A Minibinder for a VOC Family Protein from Weeksellaceae

Our target is a VOC family protein from the Weeksellaceae, possibly a single domain of a longer chain. Here is its sequence: MITDIIAKLPMRQKGLTLNFYKKLGFTVFGNEFDNYLMLQRDNLQLHFFEFKNLVPDENYGQIYIRTTSIEDLFNTFIENKVAIHPNGHLAEKIWGQKEFSILDPDSNLITFGETLN

The site combines strands with neighboring loops, and against it we have a helical minibinder of 94 residues, which starts out as: SSDRKFFKSELLRIKMAIDRMLRRMGIHSTEEGEALLEILEEAYEEAELNAETFARFISRLKKLEEEVKNAAIKKLVREVIEIFKEMLEYAEKQ

Folding the sequences together gives this model.
């Protein structure tokens, strides 16, 4: 029985990553490490490993996050001044999802989606 | 760039959605269905995803729209054109 899958994304500076993801409602989980960050929100975890020499334009990090309340989530991010990807504003997609996208400080692409009924 | 990553993700999702729609209609293996999917694959494979690239593919899609006889495929081509126009508009502001 597999119990969890946890994404690990690169980060150049732990403090910048932590401050960004706190605006998304994540909190620190577990022990503190200088070169590794463990965050949680709801029943999900997201981890970051240090990569000081990362070139953001070469970062292929991506995750897809499902939600049951995408409009509320989007509005909350706007209120918290989270920058939405310019071409990733909240929209209904032809593939049956309502989505929006953001970039974190290291250009990891985070897409939030909810299935259209 | 970060825009390239987003555009490639969107292009792949568009191609997959179009392929599924064509399969549901039983026309995915027709010359006209394959022509649309090939244009989407070529766009996905472009080294540079900028205003010039999107304008070139819009031109190709408009030619396909004129040539396609199947009404359902013609409608899908129009929808893809509108999506590419949005990507073009964003790319021009950069």

The target's strands contribute Gln62, Lys93, Ser101, Leu103 and Ser107 to Leu109, and its loops contribute Asn59 to Gly61, His85 to Gly88, Ile94 and Trp95. The binder faces these mainly with its first helix, helped by its fourth. All the structures and binding effects here are computed estimates, and it would take experiments to confirm them. We compare each candidate with the best design up to that point, which we call the parent sequence.

We begin with Ile14Phe + Ala17Met, which is expected to reduce affinity. Both positions lie on the binder's first helix, where Ile14 grazes the target's Ile94 and Trp95 and Ala17 rests against them. With the larger side chains, the binder has no reliable placement. There may be too little room here, though we can't say which mutation is responsible.

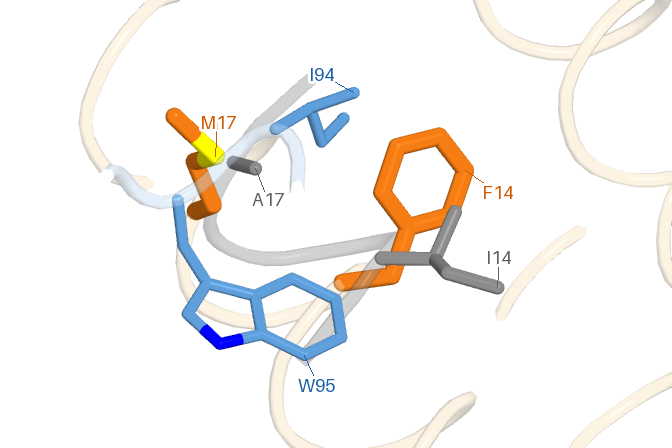
Ile14Phe + Ala17Met near Ile94 and Trp95, with old side chains in gray, new ones in orange and target residues in blue. The close-ups each come from a single predicted structure, whose polar contacts are dashed; only those that persist from model to model count as bonds in the text.

One turn back along that helix, Arg13Leu is predicted to bind much worse. Arginine does two jobs, lying against the target's Trp95 and forming a salt bridge with its Glu99. Leucine is hydrophobic, but it is also shorter, branched and uncharged, and the pose becomes uncertain. Either the lost charge or the new shape could matter.

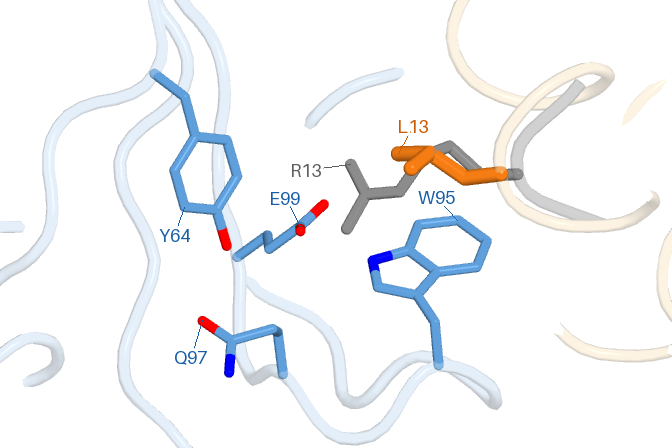
Arg13Leu with the target's Tyr64, Trp95, Gln97 and Glu99.

Next comes Ser1Gly + Lys5Glu, and the prediction is worse binding. The binder's terminal Ser1 only brushes the target's Asp57. Lys5, in the first helix, hydrogen bonds to the backbone of the target's Asn59 and Ser107 while lying against Gln62 and Leu109. Glutamate cannot donate hydrogen bonds to backbone carbonyls, which may be why no convincing complex emerges.

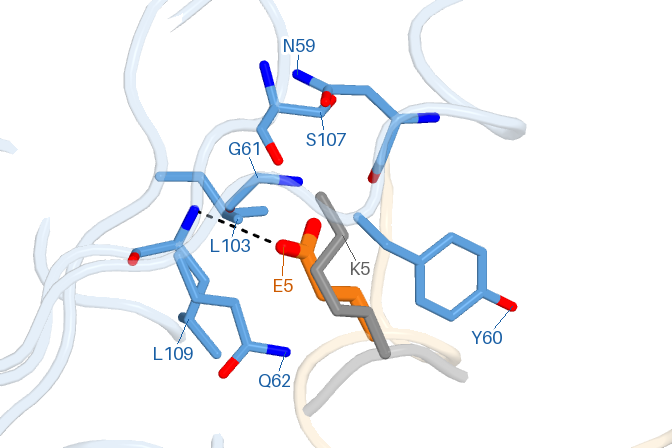
Lys5Glu with target residues including Asn59, Gln62, Ser107 and Leu109.

Lys5Arg + Glu10Lys is expected to reduce affinity sharply. Arginine keeps the charge at position 5 but brings a broader tip. Glu10, also on the first helix, pairs with the target's Lys93 and touches Trp95, so a lysine there would replace attraction with repulsion. That is a plausible cause, but the binding mode is unresolved and the arginine may contribute too.

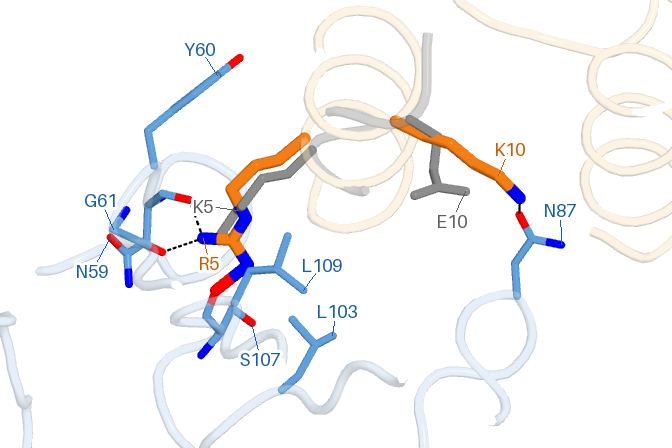
Lys5Arg + Glu10Lys with target residues including Asn59, Asn87, Ser107 and Leu109.

With Arg13Met + Glu52Ala, predicted affinity is essentially unchanged. Position 52, on the binder's third helix, makes no lasting contact in either form. Met13 gives up the salt bridge to the target's Glu99 but stays against Trp95. So the charge looks dispensable, and leucine's trouble may have been its shape. The parent sequence stays as it is.

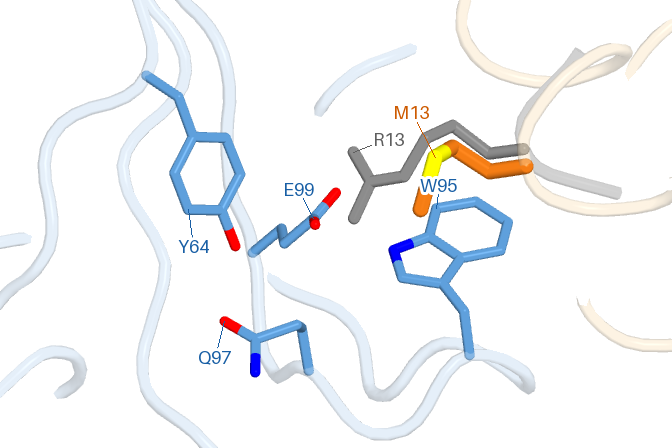
Arg13Met with the target's Tyr64, Trp95, Gln97 and Glu99.

The candidate Arg13Glu + Lys85Gln is predicted to bind worse. The binder's Lys85, on the fourth helix, has no steady partner on the target, which points toward position 13. Glutamate there would put a negative charge near the target's Glu99 and offer Trp95 less hydrocarbon, although the pose is too doubtful to show it.

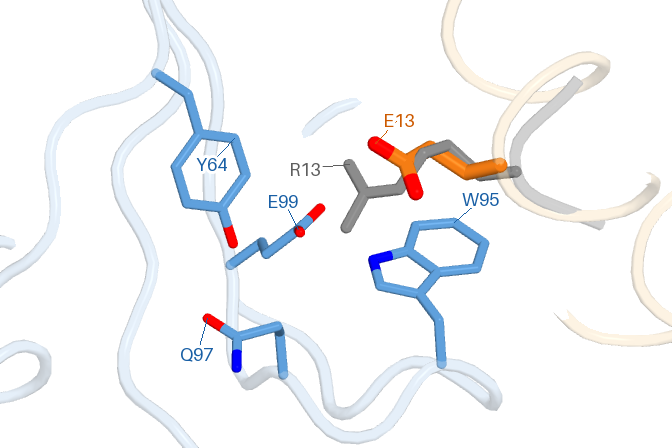
Arg13Glu with the target's Tyr64, Trp95, Gln97 and Glu99.

For Lys5Tyr + Phe7His, we expect a large reduction in affinity. A rigid ring replaces the flexible lysine that reaches the target's backbone, while its first-helix neighbor Phe7, which leans on the target's Asn87, becomes smaller and more polar. The binder finds no dependable position, and either change could play a part.

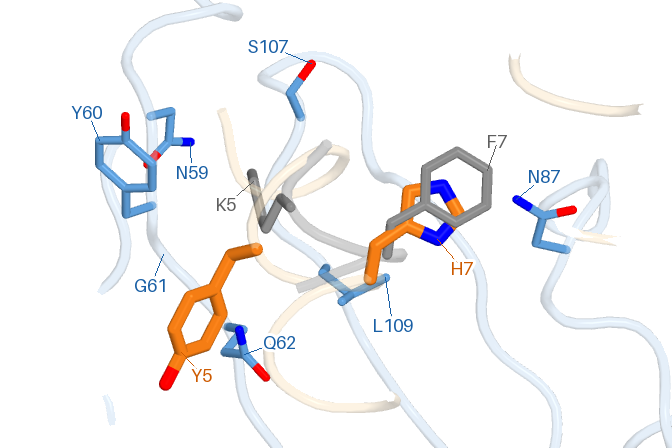
Lys5Tyr + Phe7His with target residues including Asn59, Gln62, Asn87 and Ser107.

Lys5Tyr + Phe6Tyr is predicted to bind worse than the parent sequence. The binder's Phe6 nestles among the target's His85, Asn87, Gly88 and Ser101, and tyrosine adds just a hydroxyl to it. Again the pose is unsettled. Every candidate that replaces Lys5 has lost its pose, which suggests that the lysine matters, though it has never changed alone.

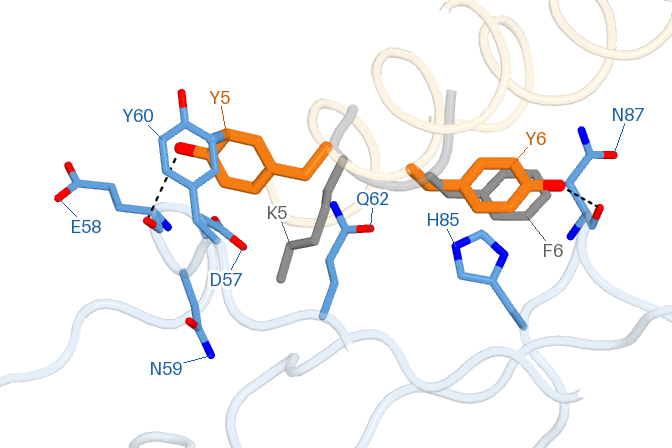
Lys5Tyr + Phe6Tyr with target residues including Asn59, Gln62, His85 and Asn87.

Now take Ser9Tyr + Arg13Ile, which is expected to reduce affinity greatly. The binder's small Ser9, on the first helix, just reaches the target's Gln62, and tyrosine may crowd that spot. Isoleucine, meanwhile, puts a branched side chain where arginine stretched past Trp95 to Glu99. With no trustworthy pose, we can't separate the two effects.

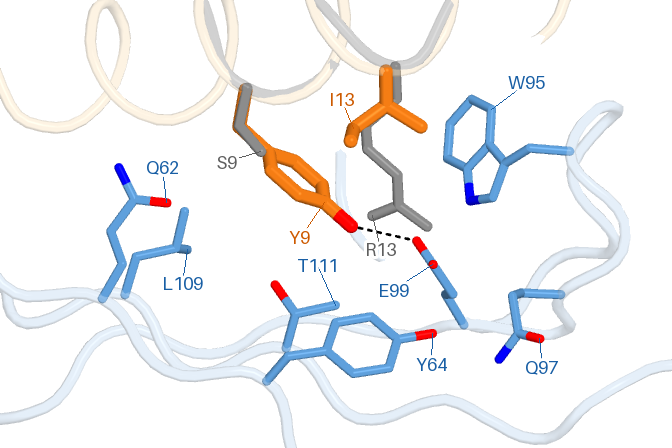
Ser9Tyr + Arg13Ile with target residues including Gln62, Trp95, Glu99 and Leu109.

Arg13Val, on its own, is predicted to bind far worse. Valine is short, branches close to the backbone and is a poor helix former, and the arrangement against the target's Trp95 and Glu99 is no longer well defined. Taken together, the results suggest that position 13 needs length and flexibility without a negative charge.

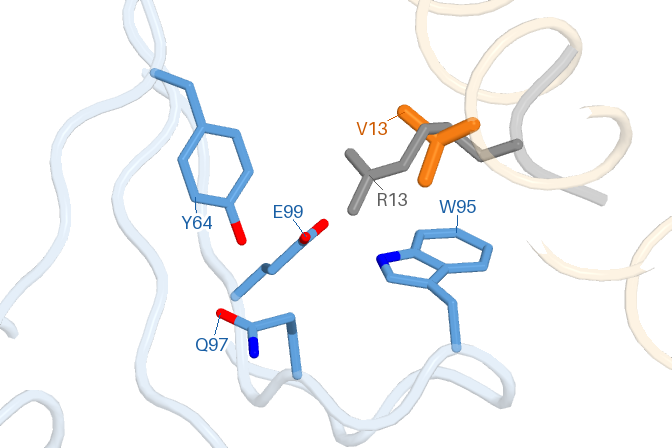
Arg13Val with the target's Tyr64, Trp95, Gln97 and Glu99.

We turn to Phe6Tyr + Met87Tyr, which is expected to enhance affinity. Tyr6 keeps phenylalanine's contacts with the target's His85, Asn87, Gly88 and Ser101, and adds hydrogen bonds to Lys93 and the backbone of Asn87. A hydroxyl makes sense in such polar surroundings. On the fourth helix, the binder's Met87 skimmed the target's Asn87, and its replacement has no steady contact. Tyr6 is thus the likelier source of the gain, though we haven't isolated it. Both mutations enter the parent sequence.

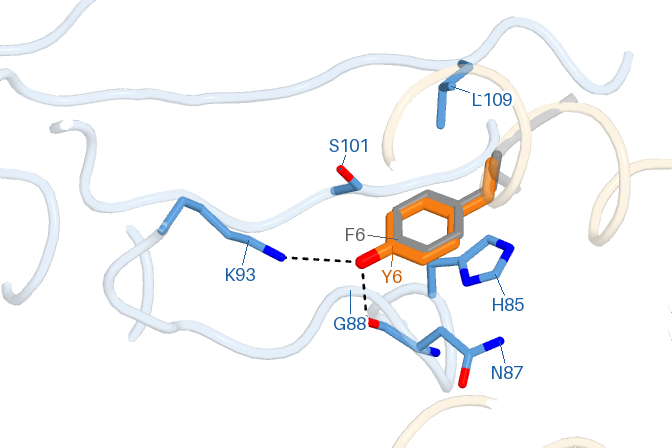
Phe6Tyr with the target's His85, Asn87, Gly88, Lys93, Ser101 and Leu109.

Val68Thr + Glu79Thr is predicted to bind better. The binder's position 68, in a loop, stays clear of the target before and after. Position 79, on the fourth helix, goes from no regular contact to a faint touch on the target's Ile94. That is too little to explain the result, but both threonines are carried forward.

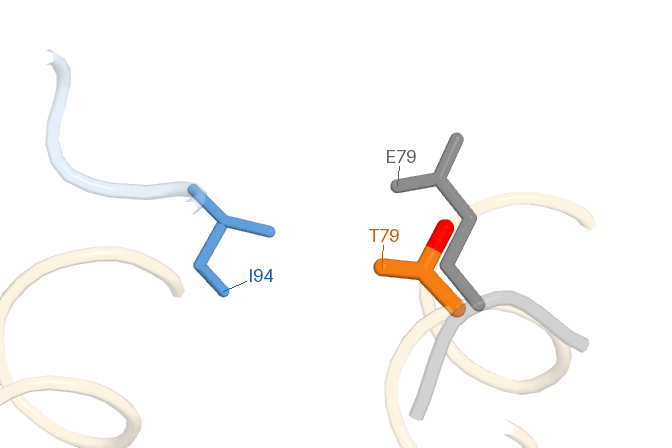
Glu79Thr with the target's Ile94.

In the binder's N-terminal loop, Ser2Val is expected to enhance affinity. Serine sat against the target's Leu103, and valine loses that contact. Elsewhere, though, the binder's Asp3 now meets the target's His85, Lys5 reaches Tyr60, and Tyr6 reaches Leu109. The benefit may be indirect, with this end of the binder settling differently. Val2 joins the parent sequence.

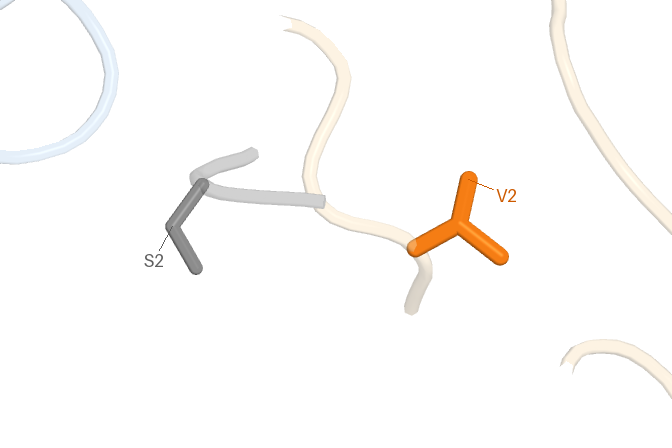
Ser2Val, with the old binder overlaid on the new pose and no target residue near enough to draw.

Tyr90Glu leaves predicted affinity about where it was. The binder's Tyr90, on the fourth helix, lies against the target's Pro86 and Asn87, which glutamate only skims. At the same time, the binder's Arg4 gains a hydrogen bond to the target's Tyr60, perhaps making up the difference. We keep the tyrosine.

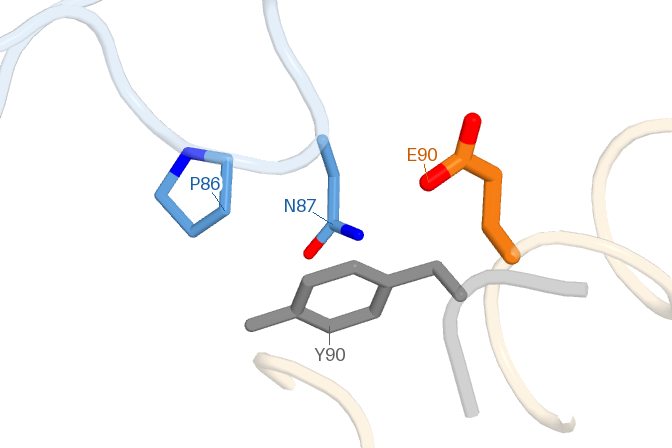
Tyr90Glu with the target's Pro86 and Asn87.

Arg13Met, now alone and in the updated parent sequence, is predicted to bind better. Here arginine touches the target's Trp95 but no longer forms its salt bridge, so methionine can keep the packing and shed a charge that has no partner. That may be why this outcome differs from the earlier one. The binder's Glu10 also no longer sits close to the like charge of the target's Glu99. The binder's Tyr87 takes up contact with the target's Asn87 as Phe7 lets go, and its Ile83 leaves the target's Ile94. Met13 is retained.

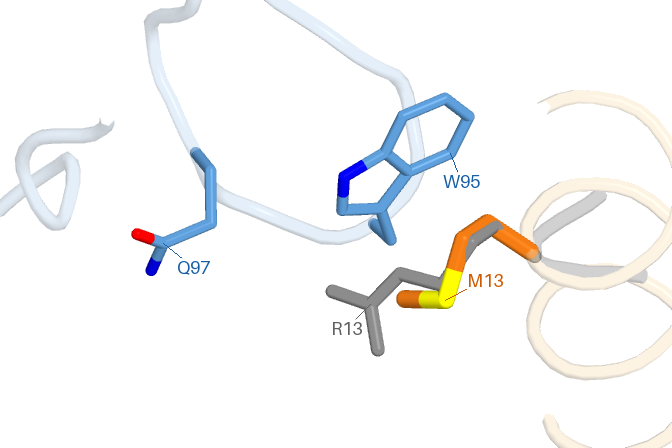
Arg13Met with the target's Trp95 and Gln97.

With Ser9Asp + Ile83Met, the predicted binding is much worse. Asp9 grazes the target's Gln62 just as serine did, and Met83, on the fourth helix, gains contact with its Ile94. But the binder's Lys5 loses Gln62, Ile14 loses Trp95, and Glu10 is again near the target's Glu99. One or both mutations may unseat the first helix, at a cost the new contact doesn't repay.

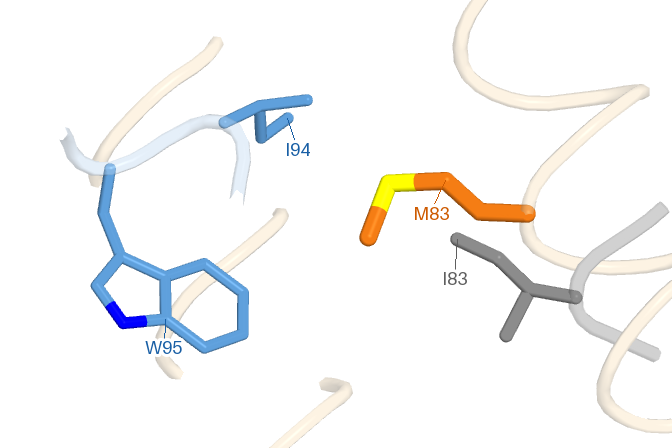
Ile83Met with the target's Ile94 and Trp95.

Met21Ile + Thr53Ser is expected to reduce affinity. On the first helix, position 21 loses its light touch on the target's Ile94, while position 53, on the third, has no steady contact either way. The binder's Ile18 picks up Ile94, and Phe7 replaces Tyr87 against the target's Asn87. Glu10 is once more close to the target's Glu99, so repulsion may contribute, but these mixed changes give no clear explanation.

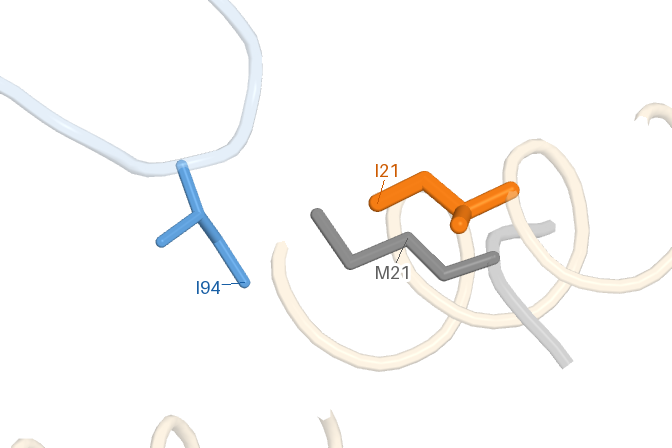
Met21Ile with the target's Ile94.

That leaves as our best design the one carrying Ser2Val + Phe6Tyr + Arg13Met + Val68Thr + Glu79Thr + Met87Tyr. It is predicted to bind much better than the starting design, and its interface is modelled with confidence. Its sequence is: SVDRKYFKSELLMIKMAIDRMLRRMGIHSTEEGEALLEILEEAYEEAELNAETFARFISRLKKLEEETKNAAIKKLVRTVIEIFKEYLEYAEKQ

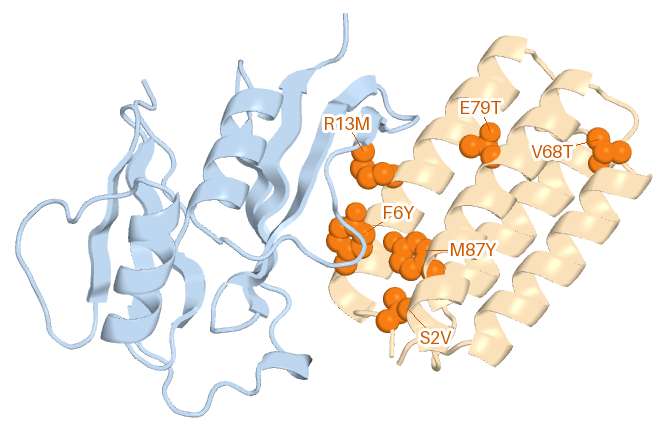
The final complex, with the target in pale blue, the binder in pale orange and side chains that differ from the start as orange spheres.

So what does this target want? The predictions favor an interface carried by the binder's first helix. They favor lysine at position 5, hydrogen bonding to the backbone of the target's Asn59 and Ser107, and tyrosine at position 6, packed between the target's His85 loop and strands and bonded to the backbone of Asn87. Glutamate at position 10 pairs with the target's Lys93. The target's Trp95 is best served by long, flexible methionine at position 13, with Ile14 and little Ala17 covering both it and Ile94. Around the edges, the binder's Asp3 hydrogen bonds to the target's His85, its Tyr87 meets Asn87, and its more replaceable Tyr90 meets Pro86.

The predictions argue most clearly against branched hydrophobic residues at position 13. More tentatively, because these changes came in pairs, they disfavor replacing Lys5, reversing the charge at 10, enlarging 9, 14 or 17, and bringing negative charge toward the target's Glu99.